# Substitutions in a minibinder against a BetR domain protein

The target was a BetR domain protein from Lactobacillales: MDGRLLKAKIVIKGMKIEEFLTKANEYGKLDRSKYYRVLRGEDEFDRSEILTISKTLDLSDNEMLDIFFKQEVS

The starting design was a 90-residue helical minibinder: MSEKDFKRIAKRVEKLLKILAKDPKSKEAREELKRIIYKVGITVDPQMAKNLMKIVDRMPSFSPKEVKNGITKLDVNLEILLRMKKKMQQ

Backbone model:
């Protein structure tokens, strides 16, 4: 999961992290502590969390692949 | 592939992932899932198809947490690949 790209998409949509989490919880369930654990590499999102994030940010199929499933190169 | 074929494949993937969630060592389920990944994914995103097949091959050695995470990756990525393949035929 590419945490830098995910954060960039939130900024592009004009949201602060707290606004993003609030909106995400309107579509599904995305716990704040889970979000930060995943970004720290301590956990992974499940299916419902990935779909919730994707709906909140209106991600395309390619954006979902890039953020959640592509390996980082560097 | 027809609309009926896409629905049949999606339903079959769902069944195989349920089997693998309970028995990640099942050779029959792993081999069938790999054939589906190749059939659907090779023309859409070959690198993603290879990565998913690699996850399937490693499942017998996974811890329960790794199995759960692997099933999630397979589930979401195959759903995306099927959608993209359907779009390519329009």

The site on the target combined a nonpolar patch (Met64, Leu65, Phe68 and Phe69) with charged residues, among them Arg47, Asp61 and Asp66. An acidic loop from Glu42 to Asp46 and the tail from Lys70 to Ser74 also belonged to it.

All structures and binding outcomes here were predicted by computation, and none came from an assay. Each round made one substitution in the working design, meaning the best variant up to that point, and was compared with it.

## Round 1: Lys87 to His

Binder Lys87, near the end of helix 4, became His. The starting design had no reliable placement on the target, so its contacts were unknown. Predicted affinity decreased. The variant could not be placed reliably either, leaving no structural explanation.

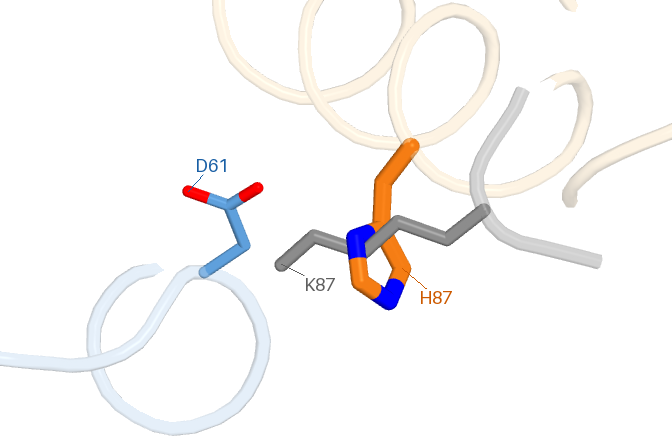
Lys87 to His near target Asp61, with the old side chain in gray, the new one in orange and the target in blue. These views use one predicted model apiece and draw its polar contacts as dashes; the text follows the consensus of the predictions, so the two can differ.

## Round 2: Ile80 to Leu

In binder helix 4, Ile80, whose partners were likewise unknown, was replaced by its isomer Leu. By the model, this variant was less likely to bind. Its position remained uncertain, so the effect of moving the side chain's branch point could not be traced.

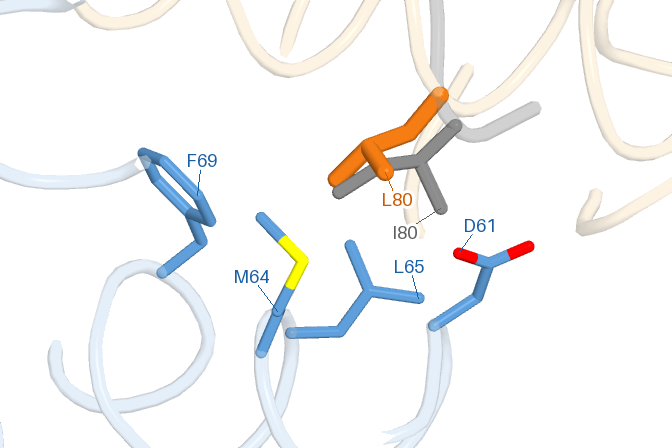
Ile80 to Leu, with target Asp61, Met64, Leu65 and Phe69.

## Round 3: Lys73 to Met

Binder Lys73, also in helix 4 and without assignable contacts, became the uncharged Met. The result was a decrease in predicted affinity. Again, no trustworthy complex emerged to show why.

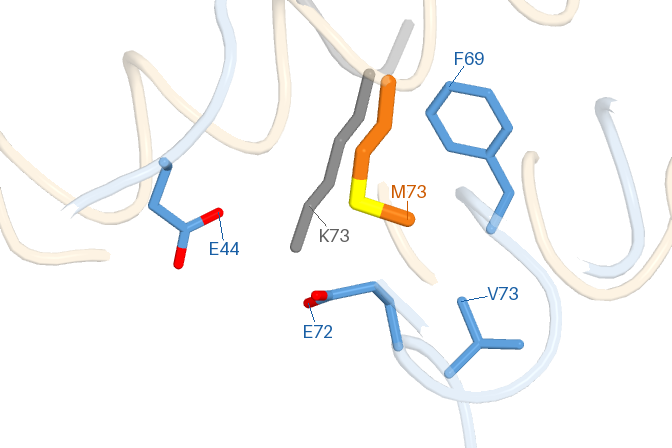
Lys73 to Met, with target Glu44, Phe69, Glu72 and Val73.

## Round 4: Ile80 to Phe

Still in the starting design, Ile80 was exchanged for the larger, aromatic Phe. The model rated binding less likely. With the docking unresolved, the ring's fit could not be judged, and the start remained the working design.

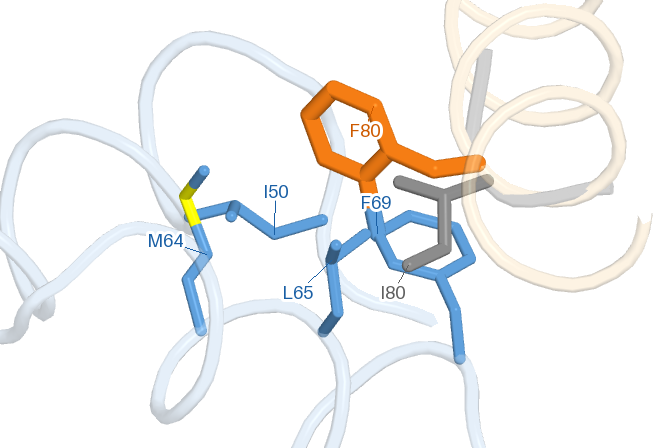
Ile80 to Phe, with the old binder laid onto the new pose beside target Ile50, Met64, Leu65 and Phe69.

## Round 5: Asn77 to Gly

Binder Asn77, in the middle of helix 4 and with no established partners, became Gly. Predicted affinity increased greatly, and this variant became the working design.

The binder now had a well-defined placement, with Gly77 just grazing target Phe69. Glycine usually destabilizes a helix, but it also takes up the least room. Removing the polar Asn side chain may have let the helix settle against the target's nonpolar patch.

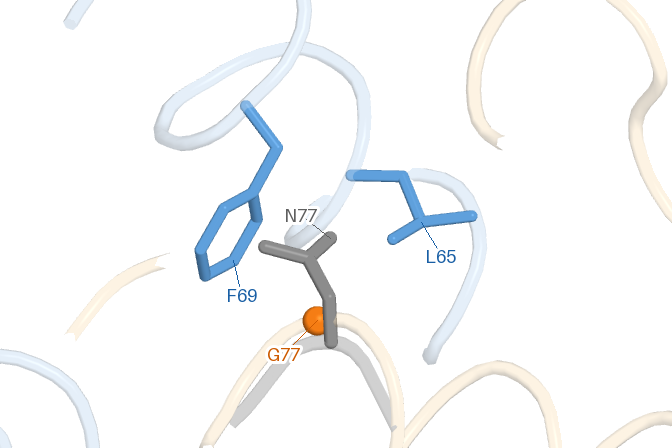
Asn77 to Gly, with target Leu65 and Phe69.

## Round 6: Arg83 to Asn

Arg83 in binder helix 4, which formed a salt bridge with target Asp61, was changed to Asn. Predicted affinity decreased. Asn83 made a hydrogen bond to Asp61, but a neutral amide probably could not replace the attraction between opposite charges.

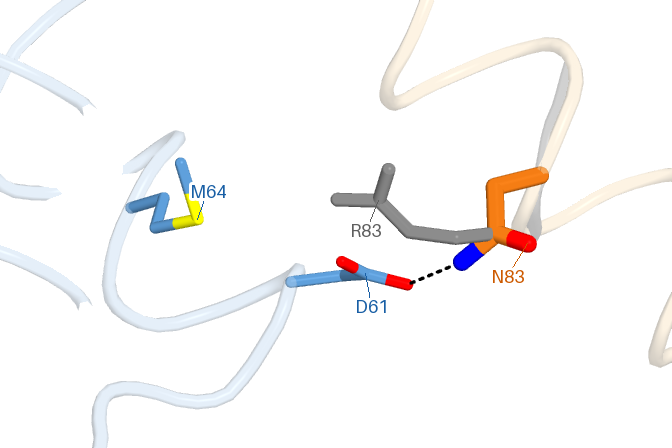
Arg83 to Asn, with target Asp61 and Met64.

## Round 7: Glu79 to Gln

Gln replaced binder Glu79, a helix 4 residue salt-bridged to target Arg47. The variant was far less likely to bind, by the model. Gln79 held no lasting contact with the target. Because the two side chains are nearly the same size, the loss pointed to the missing negative charge.

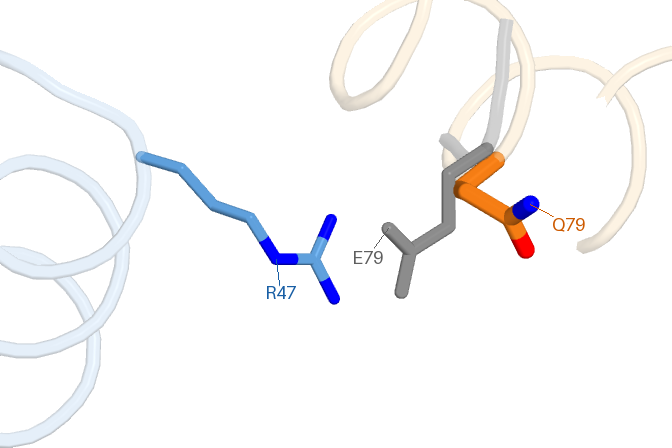
Glu79 to Gln, with target Arg47.

## Round 8: Met84 to Asn

Binder Met84, which lay against target Asp61 and Leu65 from helix 4, became Asn. A large decrease in predicted affinity followed. Asn84 still touched Asp61 and hydrogen-bonded to it, but no longer reached Leu65, and binder Ile80 lost its contact with target Phe69. The hydrogen bond apparently did not repay the lost nonpolar packing.

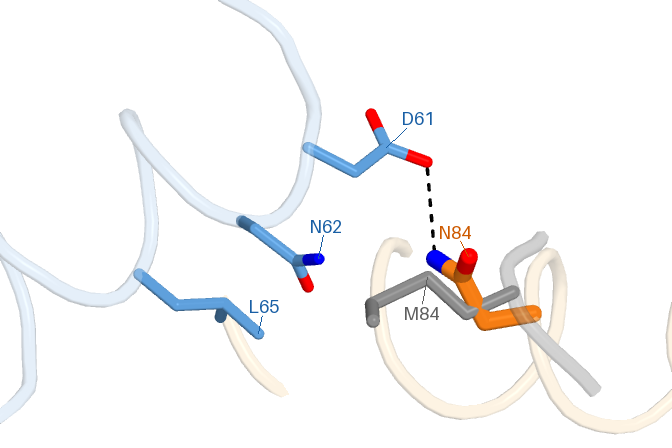
Met84 to Asn, with target Asp61, Asn62 and Leu65.

## Round 9: Ile55 to Arg

Ile55 in binder helix 3, in light contact with target Val73, was replaced by Arg. Binding became less likely in the model.

Arg55 formed a salt bridge with target Glu72. Binder Lys65, Thr72 and Lys73 also gained contacts with target Asp43, Arg47 and the Phe68 backbone, respectively. These gains did not explain the result, a reminder that added contacts need not improve a design.

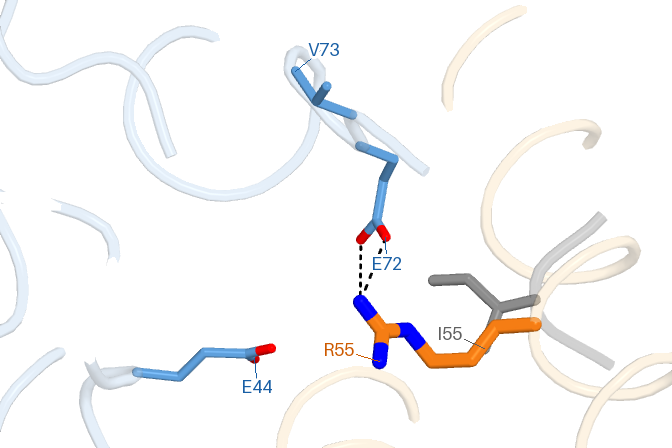
Ile55 to Arg, with target Glu44, Glu72 and Val73.

## Round 10: Glu79 to Asp

Binder Glu79, the salt-bridge partner of target Arg47, was shortened by one carbon to Asp. Predicted affinity decreased sharply. Asp79 kept the charge but only brushed Arg47. Together with round 7, this suggested that the position needed both a negative charge and enough length to deliver it.

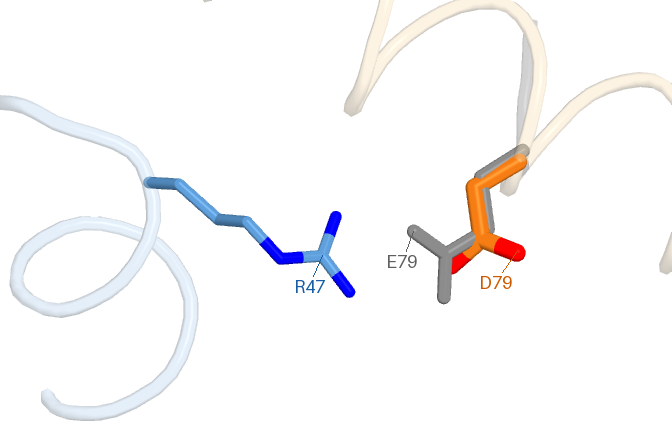
Glu79 to Asp, with target Arg47.

## Round 11: Met84 to Thr

Thr took the place of binder Met84, which rested on target Asp61 and Leu65. By the model, binding was much less likely. Thr84 retained only a faint contact with Asp61. Like Asn, it was probably too short and polar to cover Leu65, and its branching next to the backbone also suits helices poorly.

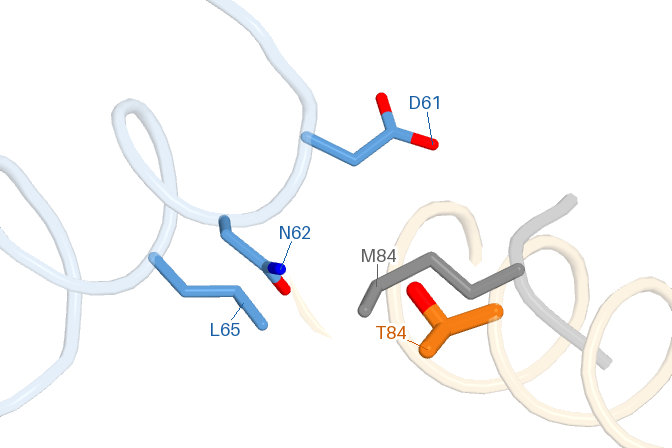
Met84 to Thr, with target Asp61, Asn62 and Leu65.

## Round 12: Arg83 to Val

Binder Arg83, paired with target Asp61, became the small, nonpolar Val. This decreased predicted affinity steeply. Val83 scarcely reached Asp61. The order at this position plausibly reflected how well each residue engaged that carboxylate: Arg by a salt bridge, Asn by a hydrogen bond, and Val by neither.

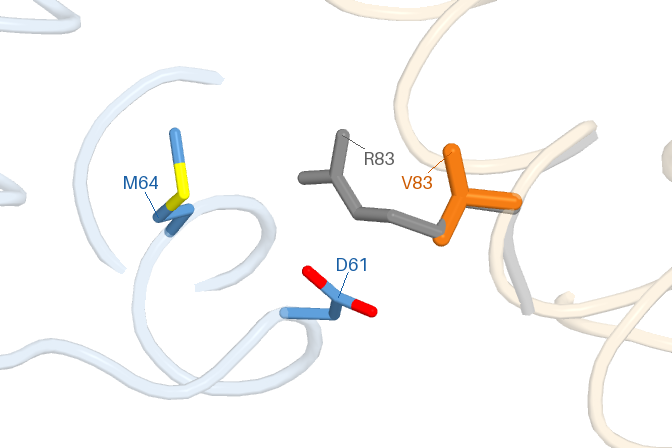
Arg83 to Val, with target Asp61 and Met64.

## Round 13: Arg12 to Gln

Arg12 in binder helix 1, which had no persistent target contact, was changed to Gln. Predicted affinity was essentially unchanged, and the working design kept Arg. Gln12 also stayed clear of the target, which probably explained why the substitution mattered so little.

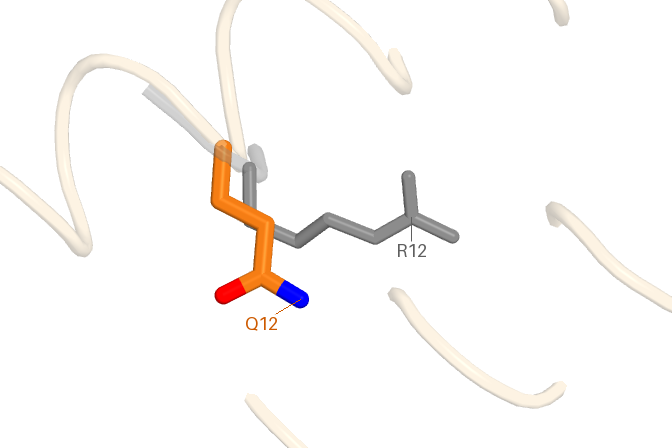
Arg12 to Gln, with no target residue close enough to be drawn.

## Round 14: Glu66 to Gln

Binder Glu66, early in helix 4 and lacking a stable target partner, became Gln. The variant was more likely to bind, by the model, and Gln66 joined Gly77 in the working design.

Gln66 lightly touched target Val73 and Ser74. Binder Lys65 gained a hydrogen bond to the backbone of target Glu42, while binder Lys73 gained one to the backbone of target Phe68 and leaned on target Val73. Removing a negative charge may have eased the approach to this acidic part of the target.

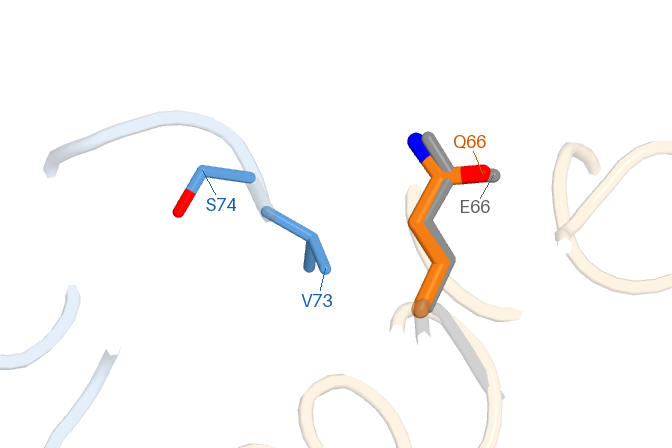
Glu66 to Gln, with target Val73 and Ser74.

## Round 15: Val76 to Ala

Val76 in binder helix 4, nestled against target Arg47 and Phe69, was trimmed to Ala. The model found binding about as likely as before, so Val stayed.

Ala76 touched the same partners. Binder Asp45, Gln47 and Asn51 gained contacts with target Leu65, Lys70 and the Phe69 backbone, respectively. Meanwhile, binder Ile80 parted from target Asp61 and Leu65, and binder Lys73 from target Val73. The gains and losses may have roughly cancelled.

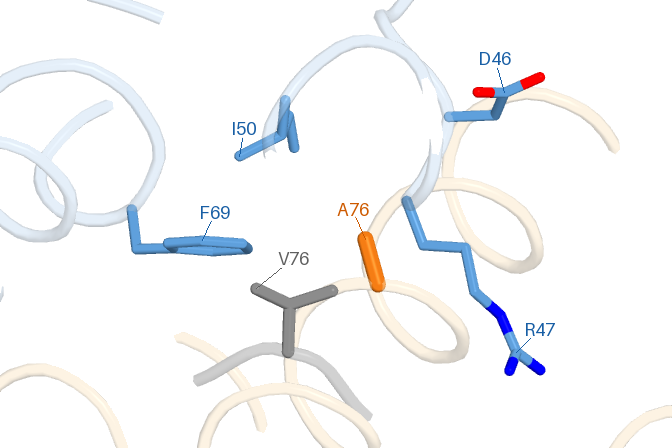
Val76 to Ala, with target Asp46, Arg47, Ile50 and Phe69.

## Round 16: Val76 to Glu

The same binder Val76, against target Arg47 and Phe69, next became Glu. Predicted affinity decreased greatly, and the binder no longer had a reliable placement. Although Glu could in principle pair with Arg47, a larger, charged side chain was probably too costly to bury beside Phe69, where the small, nonpolar Val and Ala both fitted.

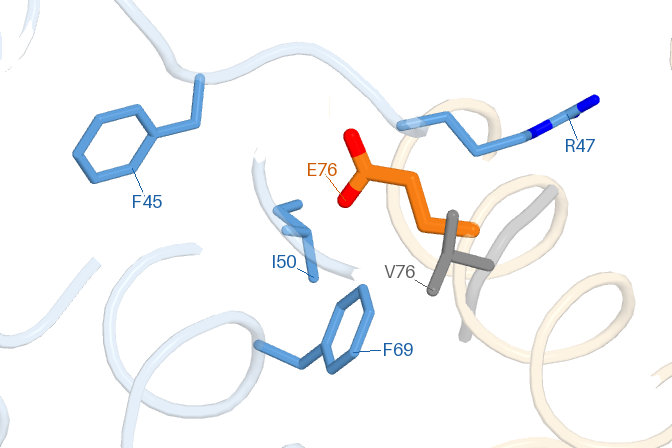
Val76 to Glu, with target Phe45, Arg47, Ile50 and Phe69.

## Round 17: Asn69 to His

His replaced Asn69 in binder helix 4, which touched target Glu44 and hydrogen-bonded to the backbone of target Ser74. Predicted affinity held about level, and the substitution was not carried forward.

His69 stayed against Glu44 and hydrogen-bonded to target Asp43 instead. Binder Gln66 settled onto target Val73, while binder Lys65 lost its bond to the backbone of target Glu42. This looked like an even exchange.

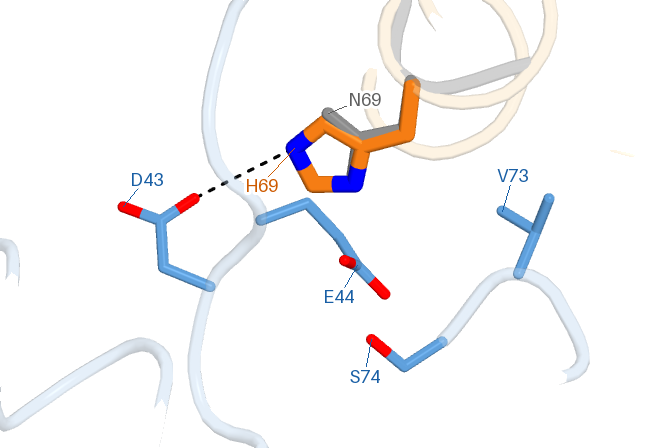
Asn69 to His, with target Asp43, Glu44, Val73 and Ser74.

## Round 18: Met48 to Val

Met48 in binder helix 3, lying against target Leu65 and Phe69, became Val. Predicted affinity increased, and the working design took on Val48.

Val48 kept both partners and added target Lys70. Binder Gln47 also met Lys70, and binder Asp45 reached target Leu65, though it came near the like-charged target Asp66. Binder Phe62 and Lys73 lost contact with target Val73. The shorter side chain may have let the start of helix 3 sit closer to the target, outweighing those costs.

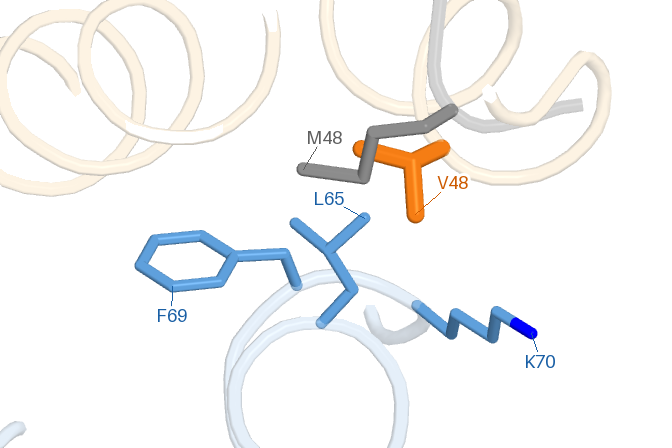
Met48 to Val, with target Leu65, Phe69 and Lys70.

## The final design

The best design of the series carried Asn77 to Gly, Glu66 to Gln and Met48 to Val. By the model, it was far more likely to bind than the start, and its interface was predicted with confidence.

Its sequence was: MSEKDFKRIAKRVEKLLKILAKDPKSKEAREELKRIIYKVGITVDPQVAKNLMKIVDRMPSFSPKQVKNGITKLDVGLEILLRMKKKMQQ

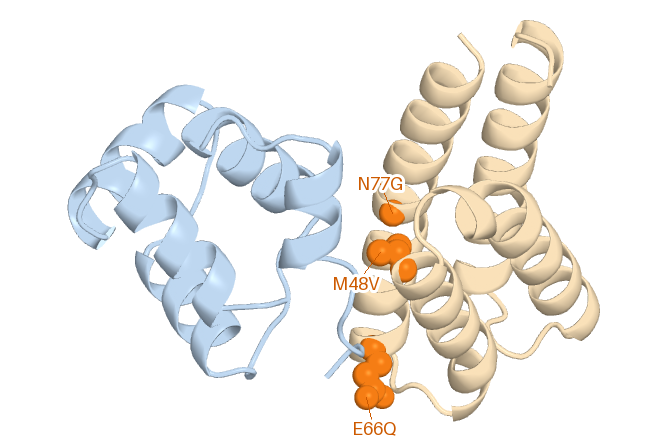
The whole final complex, with the target in pale blue, the binder in pale orange and the side chains that differ from the start as orange spheres.

## What this target wants from a binder

The predictions favored a close nonpolar fit around target Leu65 and Phe69. On the binder, that meant Gly at 77, a small nonpolar residue at 76, the compact Val at 48 and the long Met at 84. Binder Ile80 also covered this patch; Leu and Phe fared worse there, though both were tried only in the poorly placed starting design.

Around that core, the predictions favored long, charged side chains: binder Glu79 for target Arg47, and binder Arg83 for target Asp61. Beside the target's tail, they preferred neutral Gln to Glu at binder position 66, and Ile to Arg at 55. Asn and His served about equally at binder position 69.

The final model also paired binder Asp45, Arg58, Lys65, Lys73 and Asp75 with target Lys70, Glu72, Asp43, Glu44 and Arg47, respectively, while binder Asn51 hydrogen-bonded to the backbone of target Phe69 and Gln71. No round isolated the value of these contacts in a well-defined complex.

By the predictions, the binder changes most worth avoiding were a negative charge at 76, a return to Asn at 77, a short polar residue at 84, and the loss of charge or reach at 79 or 83.